# Refining an antibody against an HMA domain

An aspartate on one helix of the target, an HMA domain-containing protein from Pseudomonadota, faces the third heavy-chain loop of our starting antibody Fv. Every structure and binding effect here is a prediction and may be mistaken.

Target: MTTLTIPDMHCGKCRASVEAALRGLEQVRDVCFDAEARLAHVIGDASDPTLIAVLNDIGFDAQIQP

Starting design: VH: EVKLVESGGGLVKPGGSLKLSCAASGFTLDLGYMSWIRQTPEKRLEWVATIRLFFDTTYYPDSVKGRFTISKDNARNTLYLQMSSLRSGDTALYYCTRNIYTEGSEHVWGQGTTVTVSS VL: DVLMTQTPLSLPVSLGDQASISCRSSQSLLASNGLTNLEWYLQKPGQSPKLLIYKVSNRASGVPDRFSGSGSGTDFTLKISRVEAEDLGVYYCFQRLENRGTFGSGTKLEIK

Folding the sequences together gives this model.
Amino acid sequence: MTTLTIPDMHCGKCRASVEAALRGLEQVRDVCFDAEARLAHVIGDASDPTLIAVLNDIGFDAQIQP
Amino acid sequence: EVKLVESGGGLVKPGGSLKLSCAASGFTLDLGYMSWIRQTPEKRLEWVATIRLFFDTTYYPDSVKGRFTISKDNARNTLYLQMSSLRSGDTALYYCTRNIYTEGSEHVWGQGTTVTVSS
Amino acid sequence: DVLMTQTPLSLPVSLGDQASISCRSSQSLLASNGLTNLEWYLQKPGQSPKLLIYKVSNRASGVPDRFSGSGSGTDFTLKISRVEAEDLGVYYCFQRLENRGTFGSGTKLEIK
């Protein structure tokens, strides 16, 4: 499980866009969110750079939370 | 097919204004980034403006800040560059670009539209 | 603003040669998210620029593996292992630190 911090995920539309981008990856099996903390928990085999890059392409910055 | 077509270039006097259009097809203007980039007669490339589509956040270099405005119209699927207080240094071929890079995506430039600022 | 110094300005080659183009930035291009948005473009005569490399070393779709990018911090290199006629034109590096972009001045790759 990879946890991403997504500072610009302020709203339901933001979360929906992020969710659609992450679930569009074949290697992602599931995603769940902590909206207050601006976190996404990604379950699957996608690499950390791949997760960051796909979100960057839709205009959202992300960082891996250790 | 993802495609970008610029229009609206022409001859304008210093101090004048011009609005460029970039018609997009094959994608919607809702996510990601788009930019205007210009090429001077000396063949230098210069970044001019970027819009972060979801938030409508805009970015400009100091050379055009306050004179140029990037915007979009989702209903027309079109990106714009409003230029004002034009100078001879703004003479260039203006390209519209889609800034997308991940595997399976198309990074696209249009063919450009020419702006000439001359007395 | 970040200055991009590109060398050489002109690079005459014979077909089949290796070519190397350098870009240096006035400050580190490493962003806070661990990414470096450094790109390479080729512009052939009469055409729009075409993306070759993004994020330092990733080849864009359809770009042959004879193109490779490398570097970190302030120093970046584009290499062409075996120059072909279709590779001739002007190469530009481009950085996008904090959504503020700067191009290098270009390197003209031409036949000796």

H: and L: mark heavy- and light-chain residues, numbered sequentially along each chain. Unprefixed residues, such as that aspartate, Asp57, are the target's. Each step modifies the reference, the best design so far.

## 1. H:Phe54 and L:Ser32

We change H:phenylalanine 54 to tryptophan and L:serine 32 to glutamine. The phenylalanine, in CDR-H2, rests against Lys13, Cys14 and Phe60; the serine, in CDR-L1, makes a backbone hydrogen bond with Gln63.

Predicted affinity comes out far behind the reference. No reliable complex emerges, perhaps because one of the larger side chains does not fit.

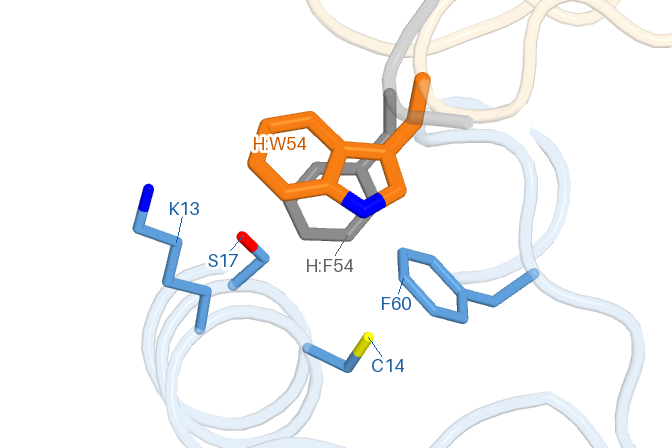
H:Phe54 to tryptophan near Lys13, Cys14 and Phe60, with the old side chain gray, the new orange and the target blue. Here and below, any dashes link polar atoms that lie close in one sampled model; the text counts only contacts that most of the models share.

## 2. H:Leu31 and H:Tyr101

The substitutions are H:leucine 31 to methionine and H:tyrosine 101 to arginine. The leucine, in CDR-H1, touches Ile58; the tyrosine, in CDR-H3, hydrogen-bonds to Asp57 through its backbone.

The predicted call is sharply reduced binding. The antibody finds no convincing placement, so contacts cannot explain the loss.

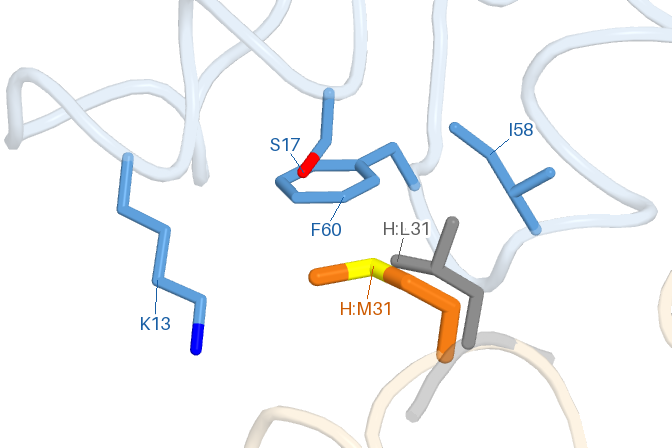
H:Leu31 to methionine near Ser17, Ile58 and Phe60.

## 3. H:Arg52 and H:Phe54

We change H:arginine 52 to glutamate and H:phenylalanine 54 to tyrosine. The arginine forms a salt bridge with Asp8 and a hydrogen bond to the Gly59 backbone; the ring lies against Lys13, Cys14 and Phe60.

Binding is presumably much weakened, and no dependable structure results. Glutamate would put like charge beside Asp8, though the added hydroxyl could also contribute.

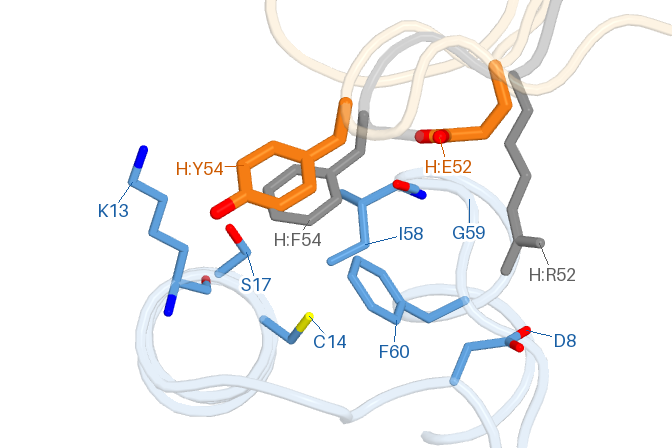
H:Arg52 to glutamate and H:Phe54 to tyrosine, overlaid on the reference pose near Asp8, Cys14 and Phe60.

## 4. H:Gly32 and H:Phe55

Here we take H:glycine 32 to methionine and H:phenylalanine 55 to glutamate. The glycine hydrogen-bonds with Ile58, backbone to backbone; the phenylalanine covers Asp8, Cys14 and Phe60.

This binder is expected to underperform the reference badly, and its placement is uncertain. Methionine may crowd the backbone pairing, or Asp8 may repel the glutamate.

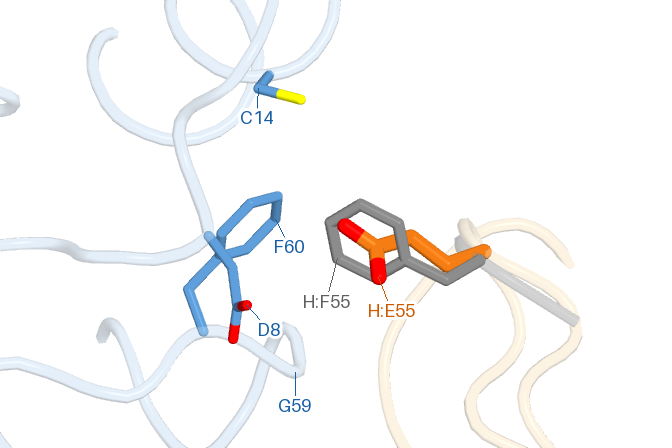
H:Phe55 to glutamate, overlaid on the reference pose near Asp8, Cys14 and Phe60.

## 5. H:Tyr101 and H:Thr102

We change H:tyrosine 101 to serine and H:threonine 102 to serine. Both original residues hydrogen-bond to Asp57, and the threonine also leans on Ala53.

Computed affinity comes out about even. The serines only graze Asp57, and contacts with Ile58 and Gln63 are lost. Compensation may come from L:Lys55 pairing with Asp57 and L:Leu35 reaching Ala53 and Asn56. The reference stays.

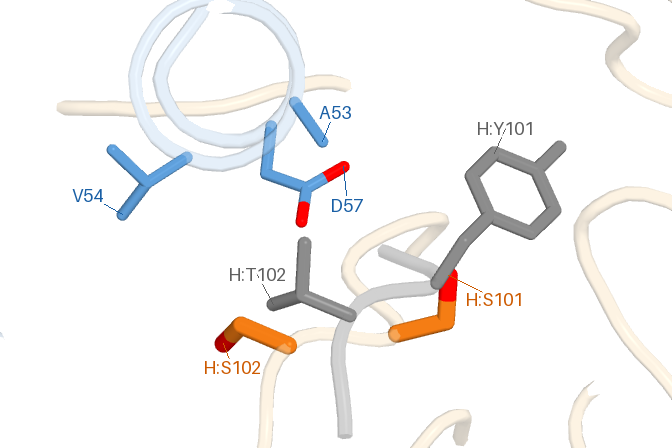
H:Tyr101 and H:Thr102 to serine near Ala53, Val54 and Asp57.

## 6. H:Leu31 and L:Ser32

The substitutions are H:leucine 31 to isoleucine, beside Ile58, and L:serine 32 to phenylalanine, at the backbone bond with Gln63.

The prediction is a large loss of binding, with no trustworthy complex. As in step 1, L:32 grows considerably, which suggests limited room, but neither step isolates it.

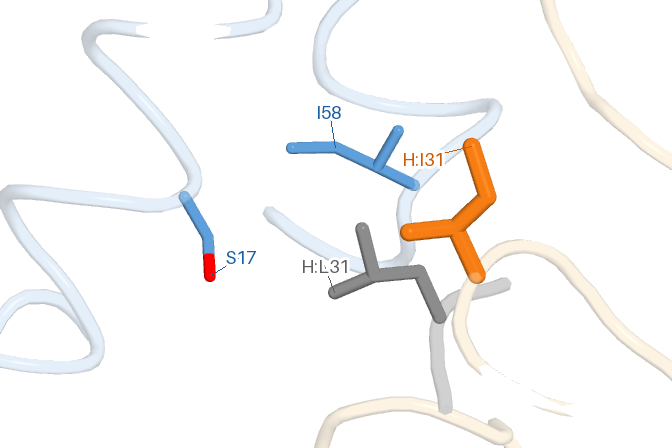
H:Leu31 to isoleucine, overlaid on the reference pose near Ser17 and Ile58.

## 7. H:Ile100 and H:Tyr101

We change H:isoleucine 100 to valine and H:tyrosine 101 to proline. The isoleucine rests on Asp57, to which the tyrosine's backbone hydrogen-bonds.

Binding is presumably maintained. Valine makes no lasting contact, and proline, which lacks an amide hydrogen, only brushes Asp57. L:Lys55 again pairs with that aspartate, possibly offsetting the losses. The reference is unchanged.

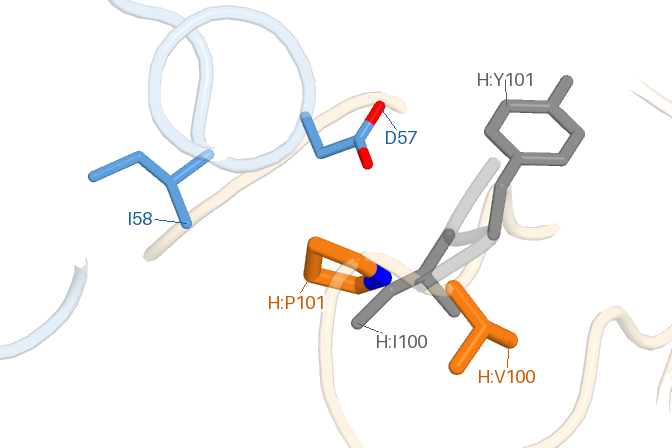
H:Ile100 to valine and H:Tyr101 to proline near Asp57 and Ile58, with the old binder overlaid on the new pose.

## 8. H:Thr57 and H:Ile100

Now we take H:threonine 57 to aspartate and H:isoleucine 100 to arginine. The threonine, in CDR-H2, has no stable target contact; the isoleucine sets a hydrocarbon against Asp57.

This binder is predicted to outbind the reference by far, and replaces it. Arginine keeps the packing and adds a salt bridge to Asp57, while H:Asp57 makes no steady contact. Charge pairing is the likeliest explanation, although the substitutions are not tested separately.

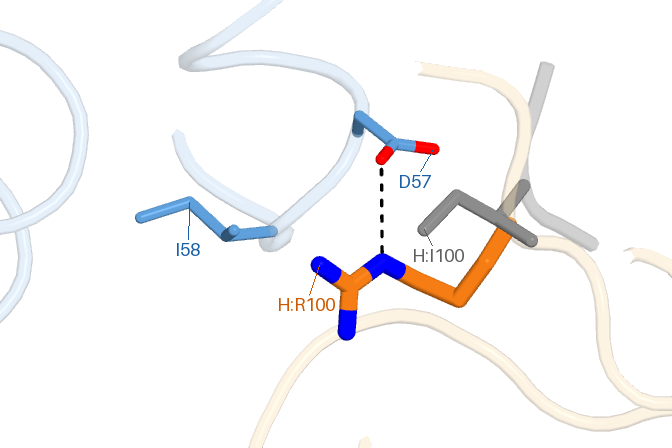
H:Ile100 to arginine near Asp57 and Ile58.

## 9. L:Asn37 and L:Lys55

We change L:asparagine 37 to leucine and L:lysine 55 to serine. The asparagine, in CDR-L1, skims Asn56; the lysine, in CDR-L2, lies against Ala53.

Modelled affinity comes out ahead, and both substitutions carry forward. Neither new residue holds a steady contact, but H:Thr102 packs against Ala53 and L:Arg96 hydrogen-bonds to Asn56. Any benefit seems indirect.

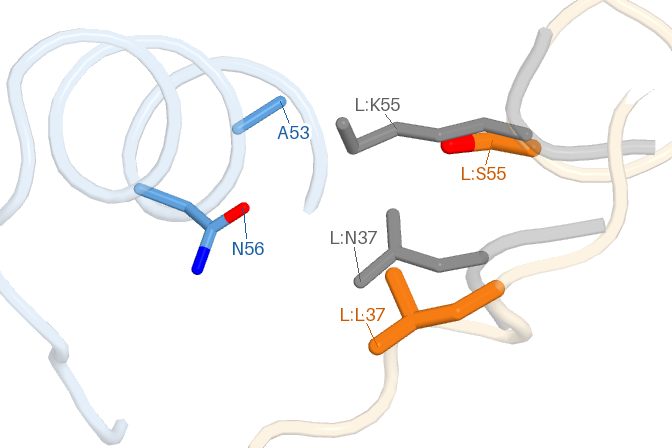
L:Asn37 to leucine and L:Lys55 to serine near Ala53 and Asn56.

## 10. H:Phe55 and L:Ser32

The substitutions are H:phenylalanine 55 to leucine and L:serine 32 to threonine. The ring spans Asp8, Cys14 and Phe60; in this reference the serine hydrogen-bonds to Gln63.

The predicted call is reduced binding. Leucine touches only Asp8, and threonine scarcely reaches Gln63. Giving up the ring's packing without a compensating attraction may be the cost.

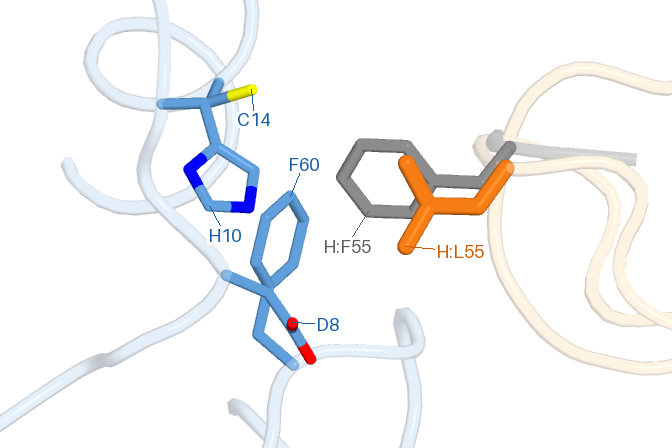
H:Phe55 to leucine near Asp8, Cys14 and Phe60.

## 11. H:Tyr33 and H:Arg100

We change H:tyrosine 33 to asparagine and H:arginine 100 to serine. The tyrosine, in CDR-H1, lies over Gly59; the arginine pairs with Asp57.

Binding is presumably greatly reduced. Both shorter residues hardly reach their partners, and H:Arg52 lets go of Gly59. Losing the salt bridge, the aromatic cover or both probably explains it.

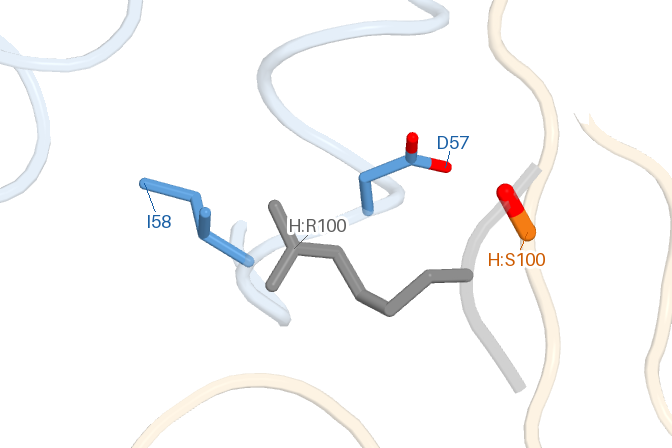
H:Arg100 to serine near Asp57 and Ile58.

## 12. H:Tyr33 and H:Phe55

Here we take H:tyrosine 33 to histidine, over Gly59, and H:phenylalanine 55 to threonine, against Asp8, Cys14 and Phe60.

This binder is expected to fall far short of the reference. Histidine only grazes Asn56 and Gly59, and threonine retains just Asp8. H:Arg52 gains a salt bridge with Asp61 but again loses its bond to Gly59, hinting that the tyrosine helps position it.

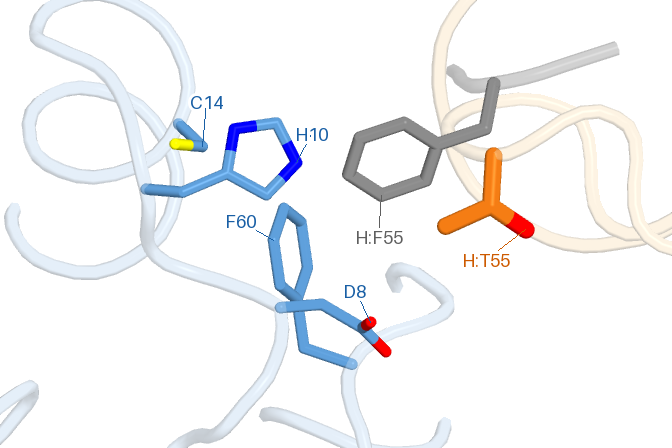
H:Phe55 to threonine near Asp8, Cys14 and Phe60.

## 13. L:Ser32 and L:Arg96

We change L:serine 32 to threonine and L:arginine 96 to leucine. The serine hydrogen-bonds to Gln63, and the arginine, in CDR-L3, to Asn56.

Predicted affinity comes out level, so the reference stands. Threonine keeps the Gln63 bond, while leucine makes no steady contact. The Asn56 bond looks dispensable, and threonine's tolerance here points to H:Leu55 as the likelier cause in step 10.

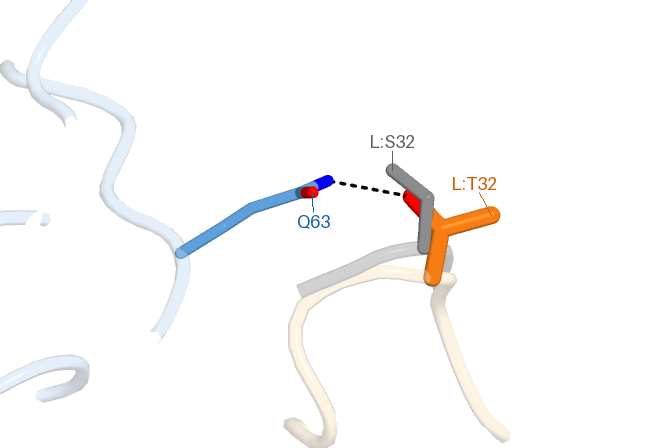
L:Ser32 to threonine beside Gln63.

## 14. H:Phe55 and L:Leu97

The substitutions are H:phenylalanine 55 to lysine and L:leucine 97 to histidine. The ring contacts Asp8, Cys14 and Phe60; the leucine, in CDR-L3, has no regular target partner.

The prediction is enhanced binding, making this the reference. Lysine gives up Cys14 and Phe60 but forms a salt bridge with Asp8, and H:Arg52 also reaches Asp61. Unlike leucine or threonine, lysine may repay the lost packing with complementary charge. Histidine makes no steady contact, though an indirect contribution remains possible.

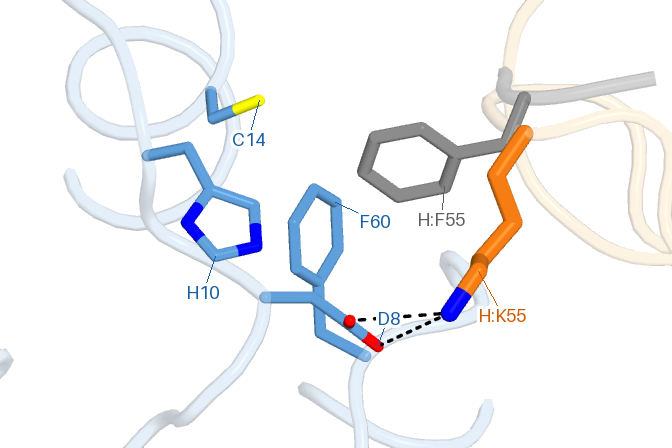
H:Phe55 to lysine near Asp8, Cys14 and Phe60.

## 15. H:Leu31 and L:Leu37

We change H:leucine 31 to valine and L:leucine 37 to histidine. The former now touches Ser17 and Ile58, the latter Asn56.

This binder is predicted to match the reference, which stays. Valine keeps only Ile58, and L:Asn33 loses Ala62 and Gln63, but histidine hydrogen-bonds to Asn56. These changes may roughly cancel.

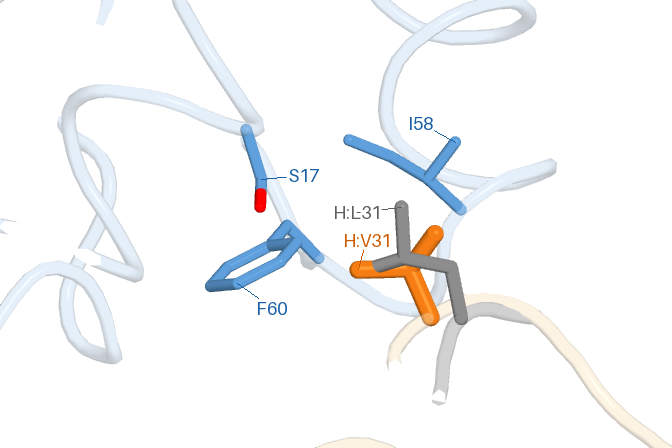
H:Leu31 to valine near Ser17, Ile58 and Phe60.

## What the target wants

The best design comes from step 14 and is predicted to bind far better than the start, with a confidently modelled interface. It carries H:Lys55, H:Asp57, H:Arg100, L:Leu37, L:Ser55 and L:His97.

Final design: VH: EVKLVESGGGLVKPGGSLKLSCAASGFTLDLGYMSWIRQTPEKRLEWVATIRLFKDDTYYPDSVKGRFTISKDNARNTLYLQMSSLRSGDTALYYCTRNRYTEGSEHVWGQGTTVTVSS VL: DVLMTQTPLSLPVSLGDQASISCRSSQSLLASNGLTLLEWYLQKPGQSPKLLIYSVSNRASGVPDRFSGSGSGTDFTLKISRVEAEDLGVYYCFQRHENRGTFGSGTKLEIK

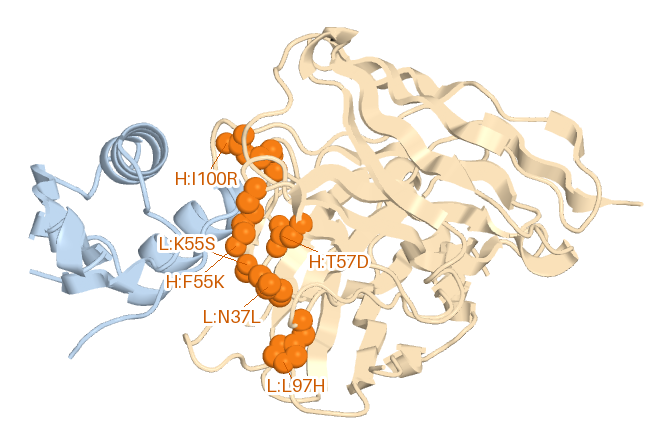
The final complex, with the target pale blue, the binder pale orange and substituted side chains as orange spheres.

The predictions favor long, positive side chains facing the target's aspartates: H:Arg100 at Asp57, H:Lys55 at Asp8, and H:Arg52 between Asp8 and Asp61. Nearby, they favor H:Gly32 pairing with the Ile58 backbone, H:Tyr33 over Gly59, and H:Phe54 against Cys14 and Phe60. H:101, H:102 and L:96 appear more forgiving.

Since every step changes two residues, the cautions are inferences. The predictions argue against acidic residues near Asp8, smaller neutral residues at H:55, shortening H:Tyr33 or H:Arg100, and added bulk at H:32, H:54 or L:32.